# Mutations in a minibinder against an Aspergillus cyanovirin-N domain-containing protein

The target is a cyanovirin-N domain-containing protein from Aspergillus.

Target sequence: MAPKTLLVTLALASGALSAVTGTFARYLGGNCSVLAGTNTIVENSCFNIEGFPYTGFAGAVVSGACEDASKTPTLNLYLDPGCETNFFTSFTMGAEEQCVTEAGSVQSATLVCA

Starting binder sequence: NKIKEKLKKLFYKILDEFPDVKEALKKYGEESIKQLRDIFVENAKNEEEFEKNFLEFIKIFRKWRKRINQ

In silico complex, binder last:
Amino acid sequence: MAPKTLLVTLALASGALSAVTGTFARYLGGNCSVLAGTNTIVENSCFNIEGFPYTGFAGAVVSGACEDASKTPTLNLYLDPGCETNFFTSFTMGAEEQCVTEAGSVQSATLVCA
Amino acid sequence: NKIKEKLKKLFYKILDEFPDVKEALKKYGEESIKQLRDIFVENAKNEEEFEKNFLEFIKIFRKWRKRINQ
Repeated sequence: MAPKTLLVTLALASGALSAVTGTFARYLGGNCSVLAGTNTIVENSCFNIEGFPYTGFAGAVVSGACEDASKTPTLNLYLDPGCETNFFTSFTMGAEEQCVTEAGSVQSATLVCA
Repeated sequence: NKIKEKLKKLFYKILDEFPDVKEALKKYGEESIKQLRDIFVENAKNEEEFEKNFLEFIKIFRKWRKRINQ
């Protein structure tokens, strides 16, 4: 047993807790069956897209973790550009993509720890 | 491939059967409708898959129209 050695190792590993990076995918069709577009999104950035009549959304974490361990990577979607007005919906993100069936002309998305 | 041109025509034939959806999509403009068409065409291997995918889009879009207030 080397609990003190593990604490030193955890301190070095904390430098690996970088900003969350994930994917944001937009779909047409049921159960996210028809991919319309996908992109990378980084924690606390706002990704603008042209409003388009999507019927499915998904996201997944690629790397990084929330600095506050009590928070979860979350994708917030907006009907206006700039990630400030006309909030549409949000969903949590995990390692695997999960389809969210929602119809909307989403124009911006941001990844936050919430 | 000749199937893609057939599917483009089928897109408009199906859309004409749902005038409420056709009308609601006009506000996005002709370029967006062409993008929508081309995505469904490129993602389908045959006519049956195309019809299934596009009819599911129409079903979902109709269900959620009230949430858009359009």

All structures here are predicted, and every binding outcome is inferred from them rather than measured.

## Round 1: F40M and F57L

The starting design is the current lead, and mutations carry forward only when a variant improves on the lead. Binder F40, in helix 3, rests against target L28 and V34, while F57, in helix 4, meets target L28, P53 and T55. The binder with F40M and F57L is predicted to underperform the current lead by a wide margin. The variant cannot be placed reliably on the target. Removing both aromatic rings probably undermines the packing around target L28, although their contributions cannot be separated.

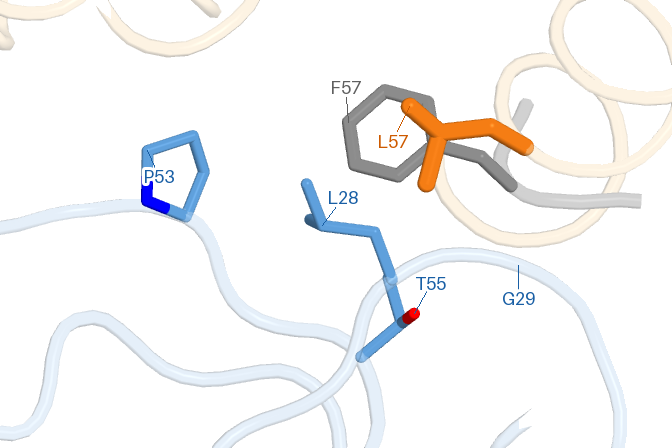
F57L is shown beside target L28, G29, P53 and T55, with the old side chain gray, the new one orange and target residues blue. Only one of the repeated predictions is pictured each time, with dashes for its possible hydrogen bonds; the discussion ignores those that don't recur across predictions.

## Round 2: S32F and F40M

S32F enlarges a helix 3 serine that touches target F52, and F40M again replaces the ring on target L28 and V34. The pair is expected to make binding much weaker. F32 reaches target F52 and P53, M40 keeps both partners, and binder W64 gains target G104. However, binder L25 loses target P53, and binder L36 and I39 lose target F52. The new ring may displace its neighbours, though F40M could also be responsible.

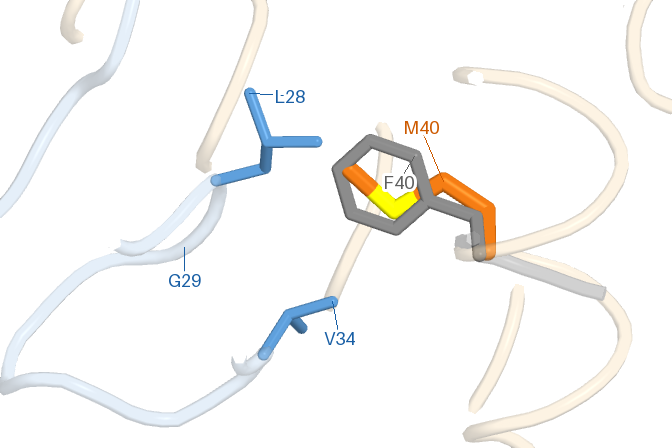
F40M is shown with target L28, G29 and V34.

## Round 3: I39Y and I60Q

Binder I39, in helix 3, contacts target L28, A36 and F52, and I60, in helix 4, lies on the target strand residues T55 and T101. The I39Y and I60Q variant is predicted to bind more weakly than the current lead. Y39 retains its contacts and hydrogen-bonds to the backbone of target A36, whereas Q60 loses target T101. Binder E56 and W64 gain target G30 and G104, respectively. Lost nonpolar packing at position 60 may outweigh these additions, or tyrosine may fit less comfortably.

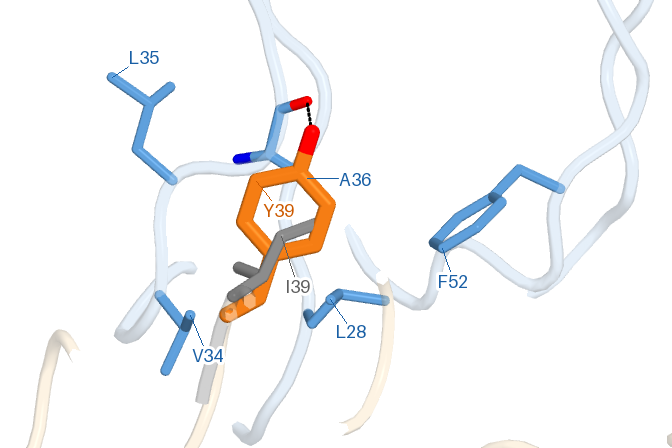
I39Y is shown with target L28, V34, L35, A36 and F52.

## Round 4: L36F and F57M

L36F places a ring in helix 3, where leucine touches target L28 and F52, and F57M removes the ring against target L28, P53 and T55. This binder is predicted to fall far short of the current lead. No dependable binding arrangement emerges, so crowding at position 36 and poorer filling at 57 remain conjectures.

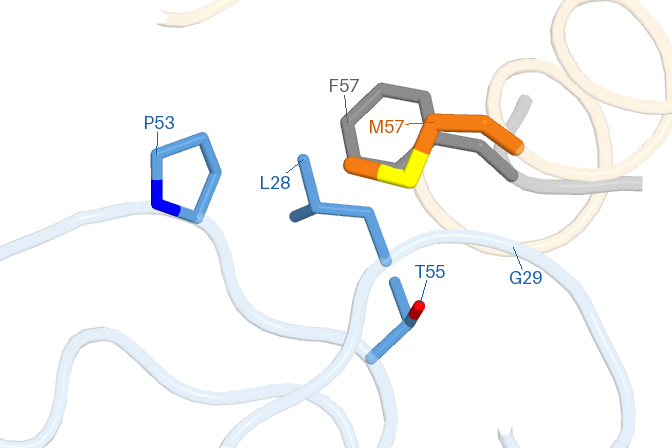
F57M is shown with target L28, G29, P53 and T55.

## Round 5: F57W

F57W alone enlarges the binder ring that contacts target L28, P53 and T55. The mutation is expected to weaken binding greatly. W57 keeps these partners and adds a hydrogen bond to the backbone of target P53, but binder L25 loses its contact with that proline. The site seems to fit phenylalanine closely, and an added hydrogen bond apparently cannot compensate for the altered shape.

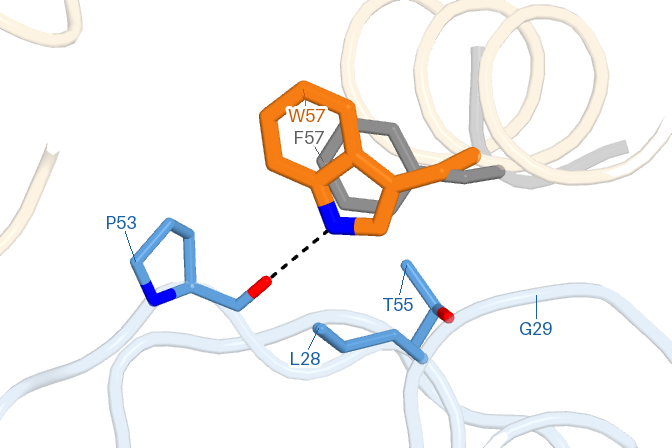
F57W is shown with target L28, G29, P53 and T55.

## Round 6: L36V and F40R

L36V shortens the side chain against target L28 and F52, while F40R puts a charge where the ring meets target L28 and V34. The variant is predicted to bind far more weakly than the current lead. Its position on the target is uncertain. Burying arginine against nonpolar residues is probably costly, and valine may leave a gap.

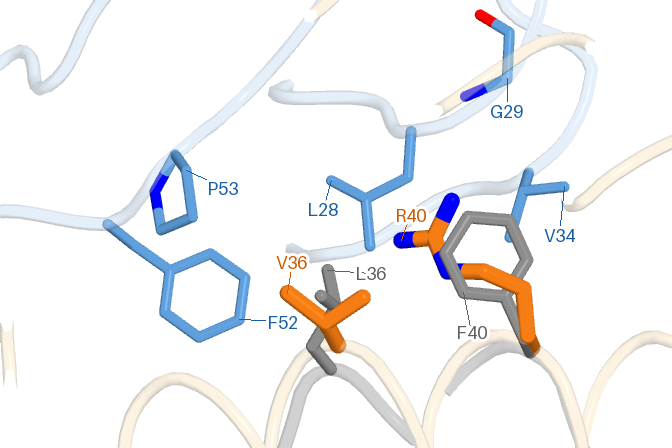
F40R and L36V are laid onto the earlier design's pose, with target L28, G29, V34, F52 and P53.

## Round 7: N53V

N53V replaces a polar helix 4 residue that touches target V34. The binder with N53V is predicted to match the current lead, so the mutation is not kept. V53 only grazes target G29, S33 and V34, suggesting that it buries too little nonpolar surface to help.

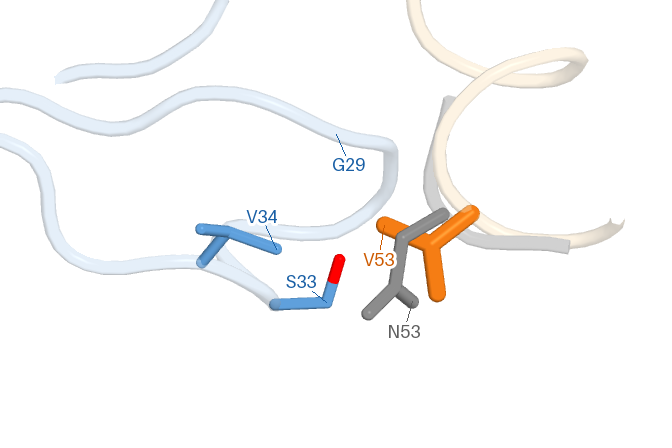
N53V is shown with target G29, S33 and V34.

## Round 8: I39L and F57K

I39L alters the branching of the side chain on target L28, A36 and F52, and F57K substitutes lysine for the ring on target L28, P53 and T55. Together, the mutations are expected to make binding much weaker. The complex cannot be modelled with confidence. A charge probably suits this largely nonpolar site poorly, but the effect of I39L is not isolated.

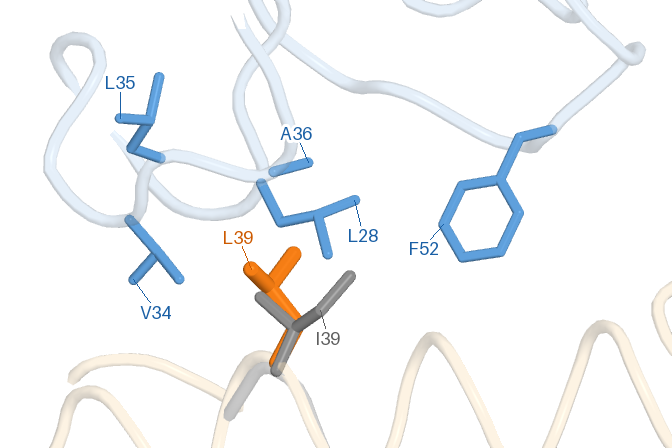
I39L is laid onto the earlier design's pose, with target L28, V34, L35, A36 and F52.

## Round 9: S32K

S32K replaces the serine beside target F52 with a long, positively charged side chain. The variant is predicted to bind more strongly than the current lead, and it takes over that role. K32 still lies against F52 and adds a salt bridge to target E50. Lysine seems to suit this loop because its hydrocarbon stem can follow the ring while its amine reaches the acid.

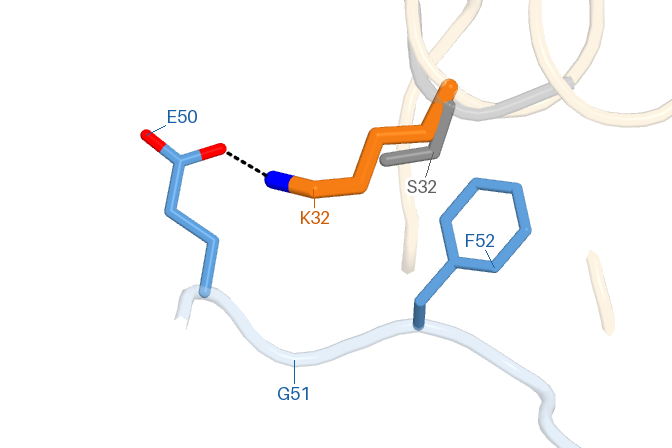
S32K is shown with target E50, G51 and F52.

## Round 10: F61Y

F61Y adds a hydroxyl to a helix 4 ring that touches target P53 in the current lead. The resulting binder is predicted to perform about as well as the lead. Y61 preserves the contact, and its hydroxyl appears to find no partner on the target.

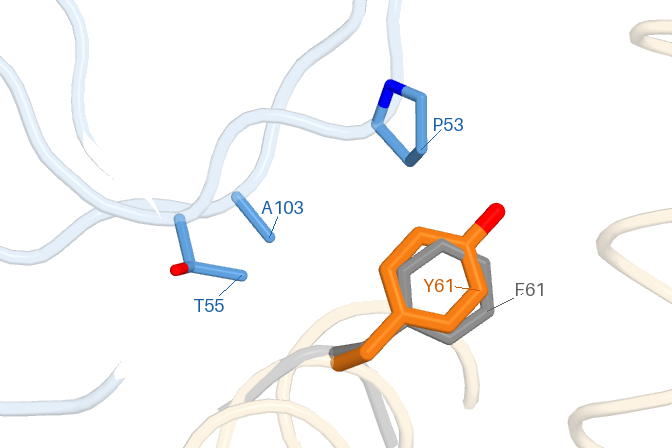
F61Y is shown with target P53, T55 and A103.

## Round 11: W64Y

Binder W64, in helix 4, lies against target E102 and A103. W64Y is expected to make binding neither stronger nor weaker. Y64 keeps both contacts and hydrogen-bonds to target E102 and the backbone of target T101. These bonds may merely replace bonds to water, or offset the smaller ring.

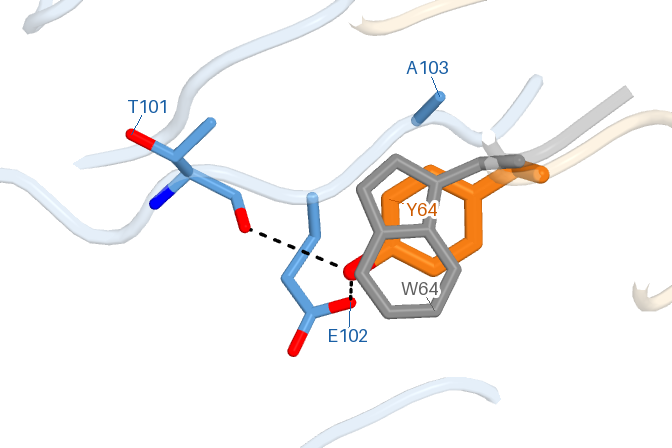
W64Y is shown with target T101, E102 and A103.

## Round 12: K32R and L36W

Binder K32 pairs with target E50 and touches target F52, while L36 in the current lead meets target L28, F52 and P53. The K32R and L36W variant is predicted to show far weaker binding. R32 preserves both interactions, but W36 loses target P53. Binder Q35 and I39 also lose target F52, and binder Y28 loses target S105, although binder I68 gains P53. Since the salt bridge survives, the bulk of tryptophan is a plausible cause, but neither mutation is tested alone.

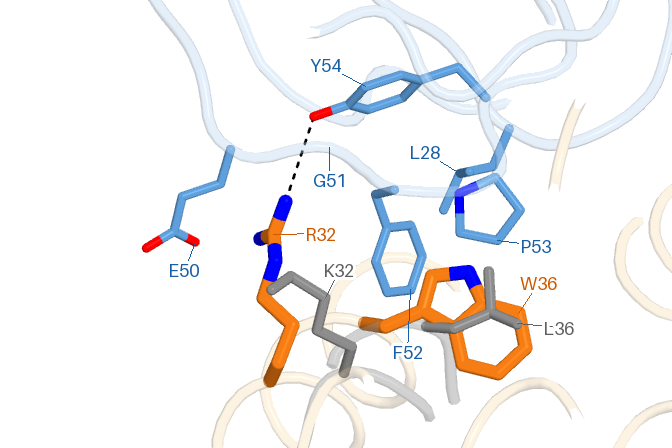
K32R and L36W are shown with target L28, E50, G51, F52, P53 and Y54.

## Round 13: K32S and N53W

K32S restores serine where lysine engages target E50 and F52, and N53W enlarges the residue on target V34. This binder is predicted to underperform the current lead severely. S32 retains F52 but loses the salt bridge, and W53 contacts target S33 and V34. Binder L36 loses target P53, while binder W64 trades target E102 for G104 and a hydrogen bond to the A103 backbone. The missing salt bridge probably contributes, and tryptophan may add to the loss by shifting helix 4.

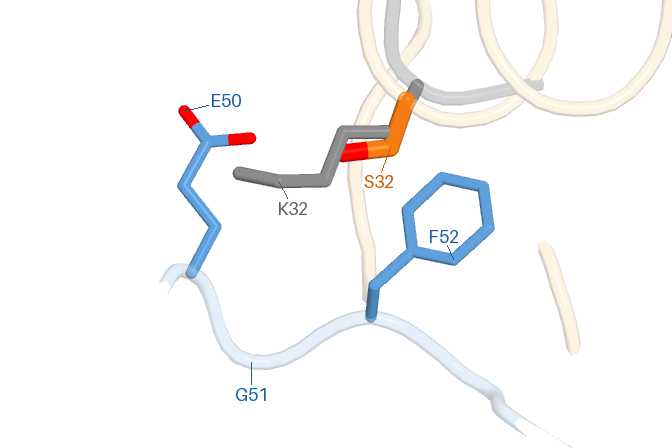
K32S is shown with target E50, G51 and F52.

## Round 14: W64Y and I68V

W64Y revisits the ring on target E102 and A103, while I68V trims a residue near the end of helix 4 that also touches A103. The pair is expected to leave binding essentially unchanged. Both replacements keep their contacts, though Y64 lacks the hydrogen bonds of round 11. This region seems to tolerate somewhat smaller side chains.

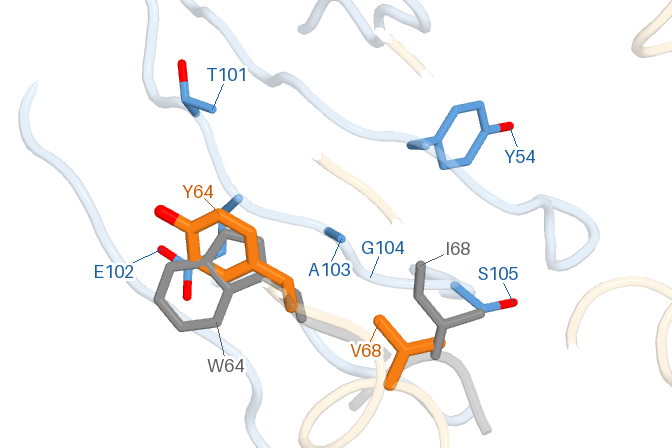
W64Y and I68V are shown with target Y54, T101, E102, A103, G104 and S105.

## Round 15: F61E and I68Q

F61E and I68Q introduce polar groups where the binder touches target P53 and A103, respectively. The variant's predicted binding is on par with that of the current lead. E61 only brushes target T55 and A103, and Q68 makes no persistent contact, suggesting that the original contacts contribute little.

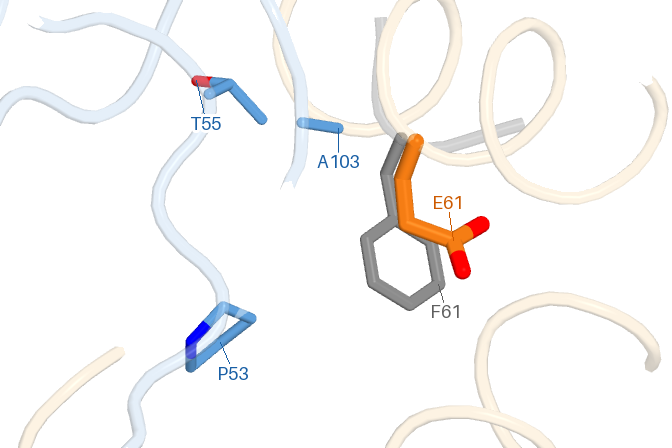
F61E is shown with target P53, T55 and A103.

## Round 16: R67W

R67W replaces a helix 4 arginine that has no consistent partner on the target. The binder with R67W is predicted to match the current lead, which still carries only S32K. W67 also fails to engage the target steadily, which probably explains the lack of effect.

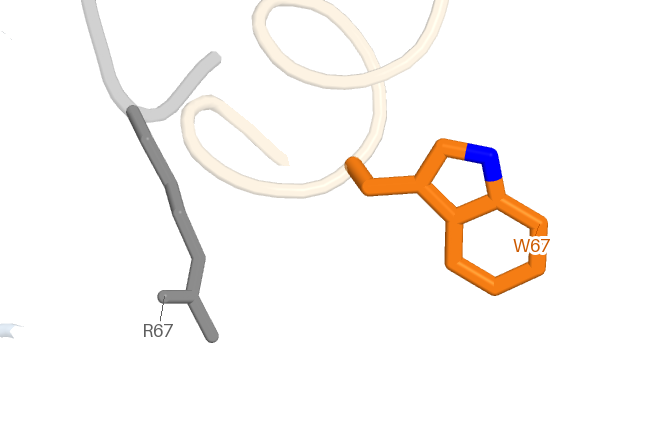
R67W is shown with the old binder laid onto the new pose and no target residue close enough to draw.

## Round 17: L36M and F61R

L36M puts an unbranched side chain where leucine meets target L28, F52 and P53, and F61R replaces the ring on target P53. The pair is expected to strengthen binding, and the variant becomes the current lead. M36 contacts target L28 and F52, and R61 lies against target T55, with neither retaining P53. Flexible methionine may fit more easily, or arginine may suit the interface edge, but the contacts do not clearly explain the gain, and neither mutation can be credited alone.

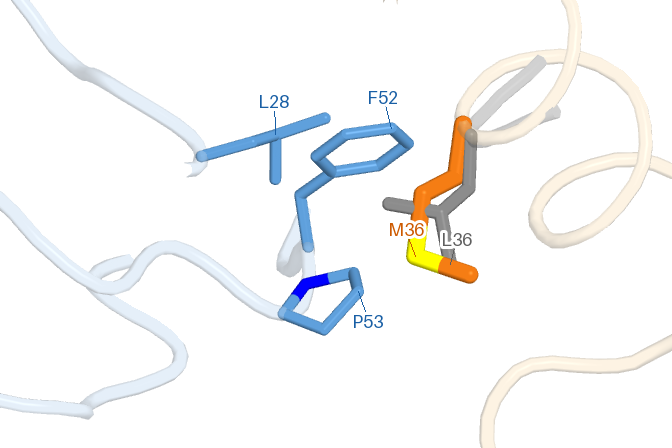
L36M is shown with target L28, F52 and P53.

## The design with S32K, L36M and F61R

The best design overall carries S32K, L36M and F61R. It is predicted to bind far better than the starting design, and its interface is modelled with confidence.

Final binder sequence: NKIKEKLKKLFYKILDEFPDVKEALKKYGEEKIKQMRDIFVENAKNEEEFEKNFLEFIKIRRKWRKRINQ

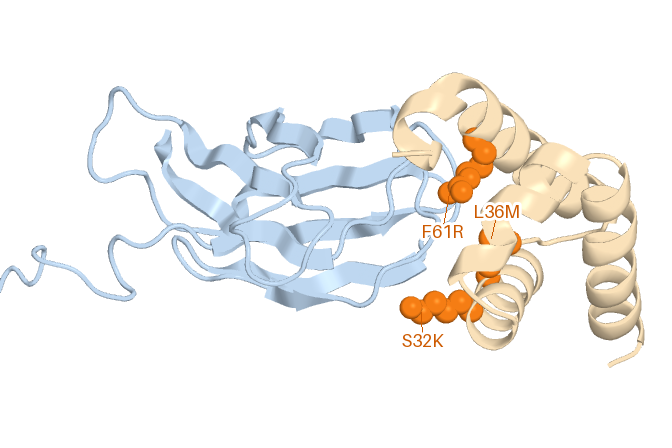
The final complex is shown with the target pale blue, the binder pale orange and the side chains changed by S32K, L36M and F61R as orange spheres.

The predictions favor a closely fitted nonpolar face on binder helices 3 and 4. F40 and F57 share target L28, binder M36 and I39 span target L28 and F52, and binder I60 covers target T55 and T101. Phenylalanine is preferred at 40 and 57, although only 57 is tested alone, and the evidence for isoleucine at 39 and 60 also comes from paired mutations. Position 36 fares best with methionine or leucine. Beside this core, the predictions favor lysine at 32, which reaches target E50 while resting on F52.

Binder positions 61, 64, 67 and 68 appear more tolerant, although R67 in the final model forms a salt bridge with target E102 and a hydrogen bond to the backbone of target F88, whose value is untested. The predictions disfavor variants with a charge at 40 or 57, an aromatic ring at 32 or 36, or tryptophan at 53 or 57, and they favor preserving the core's fit over adding hydrogen bonds at its expense.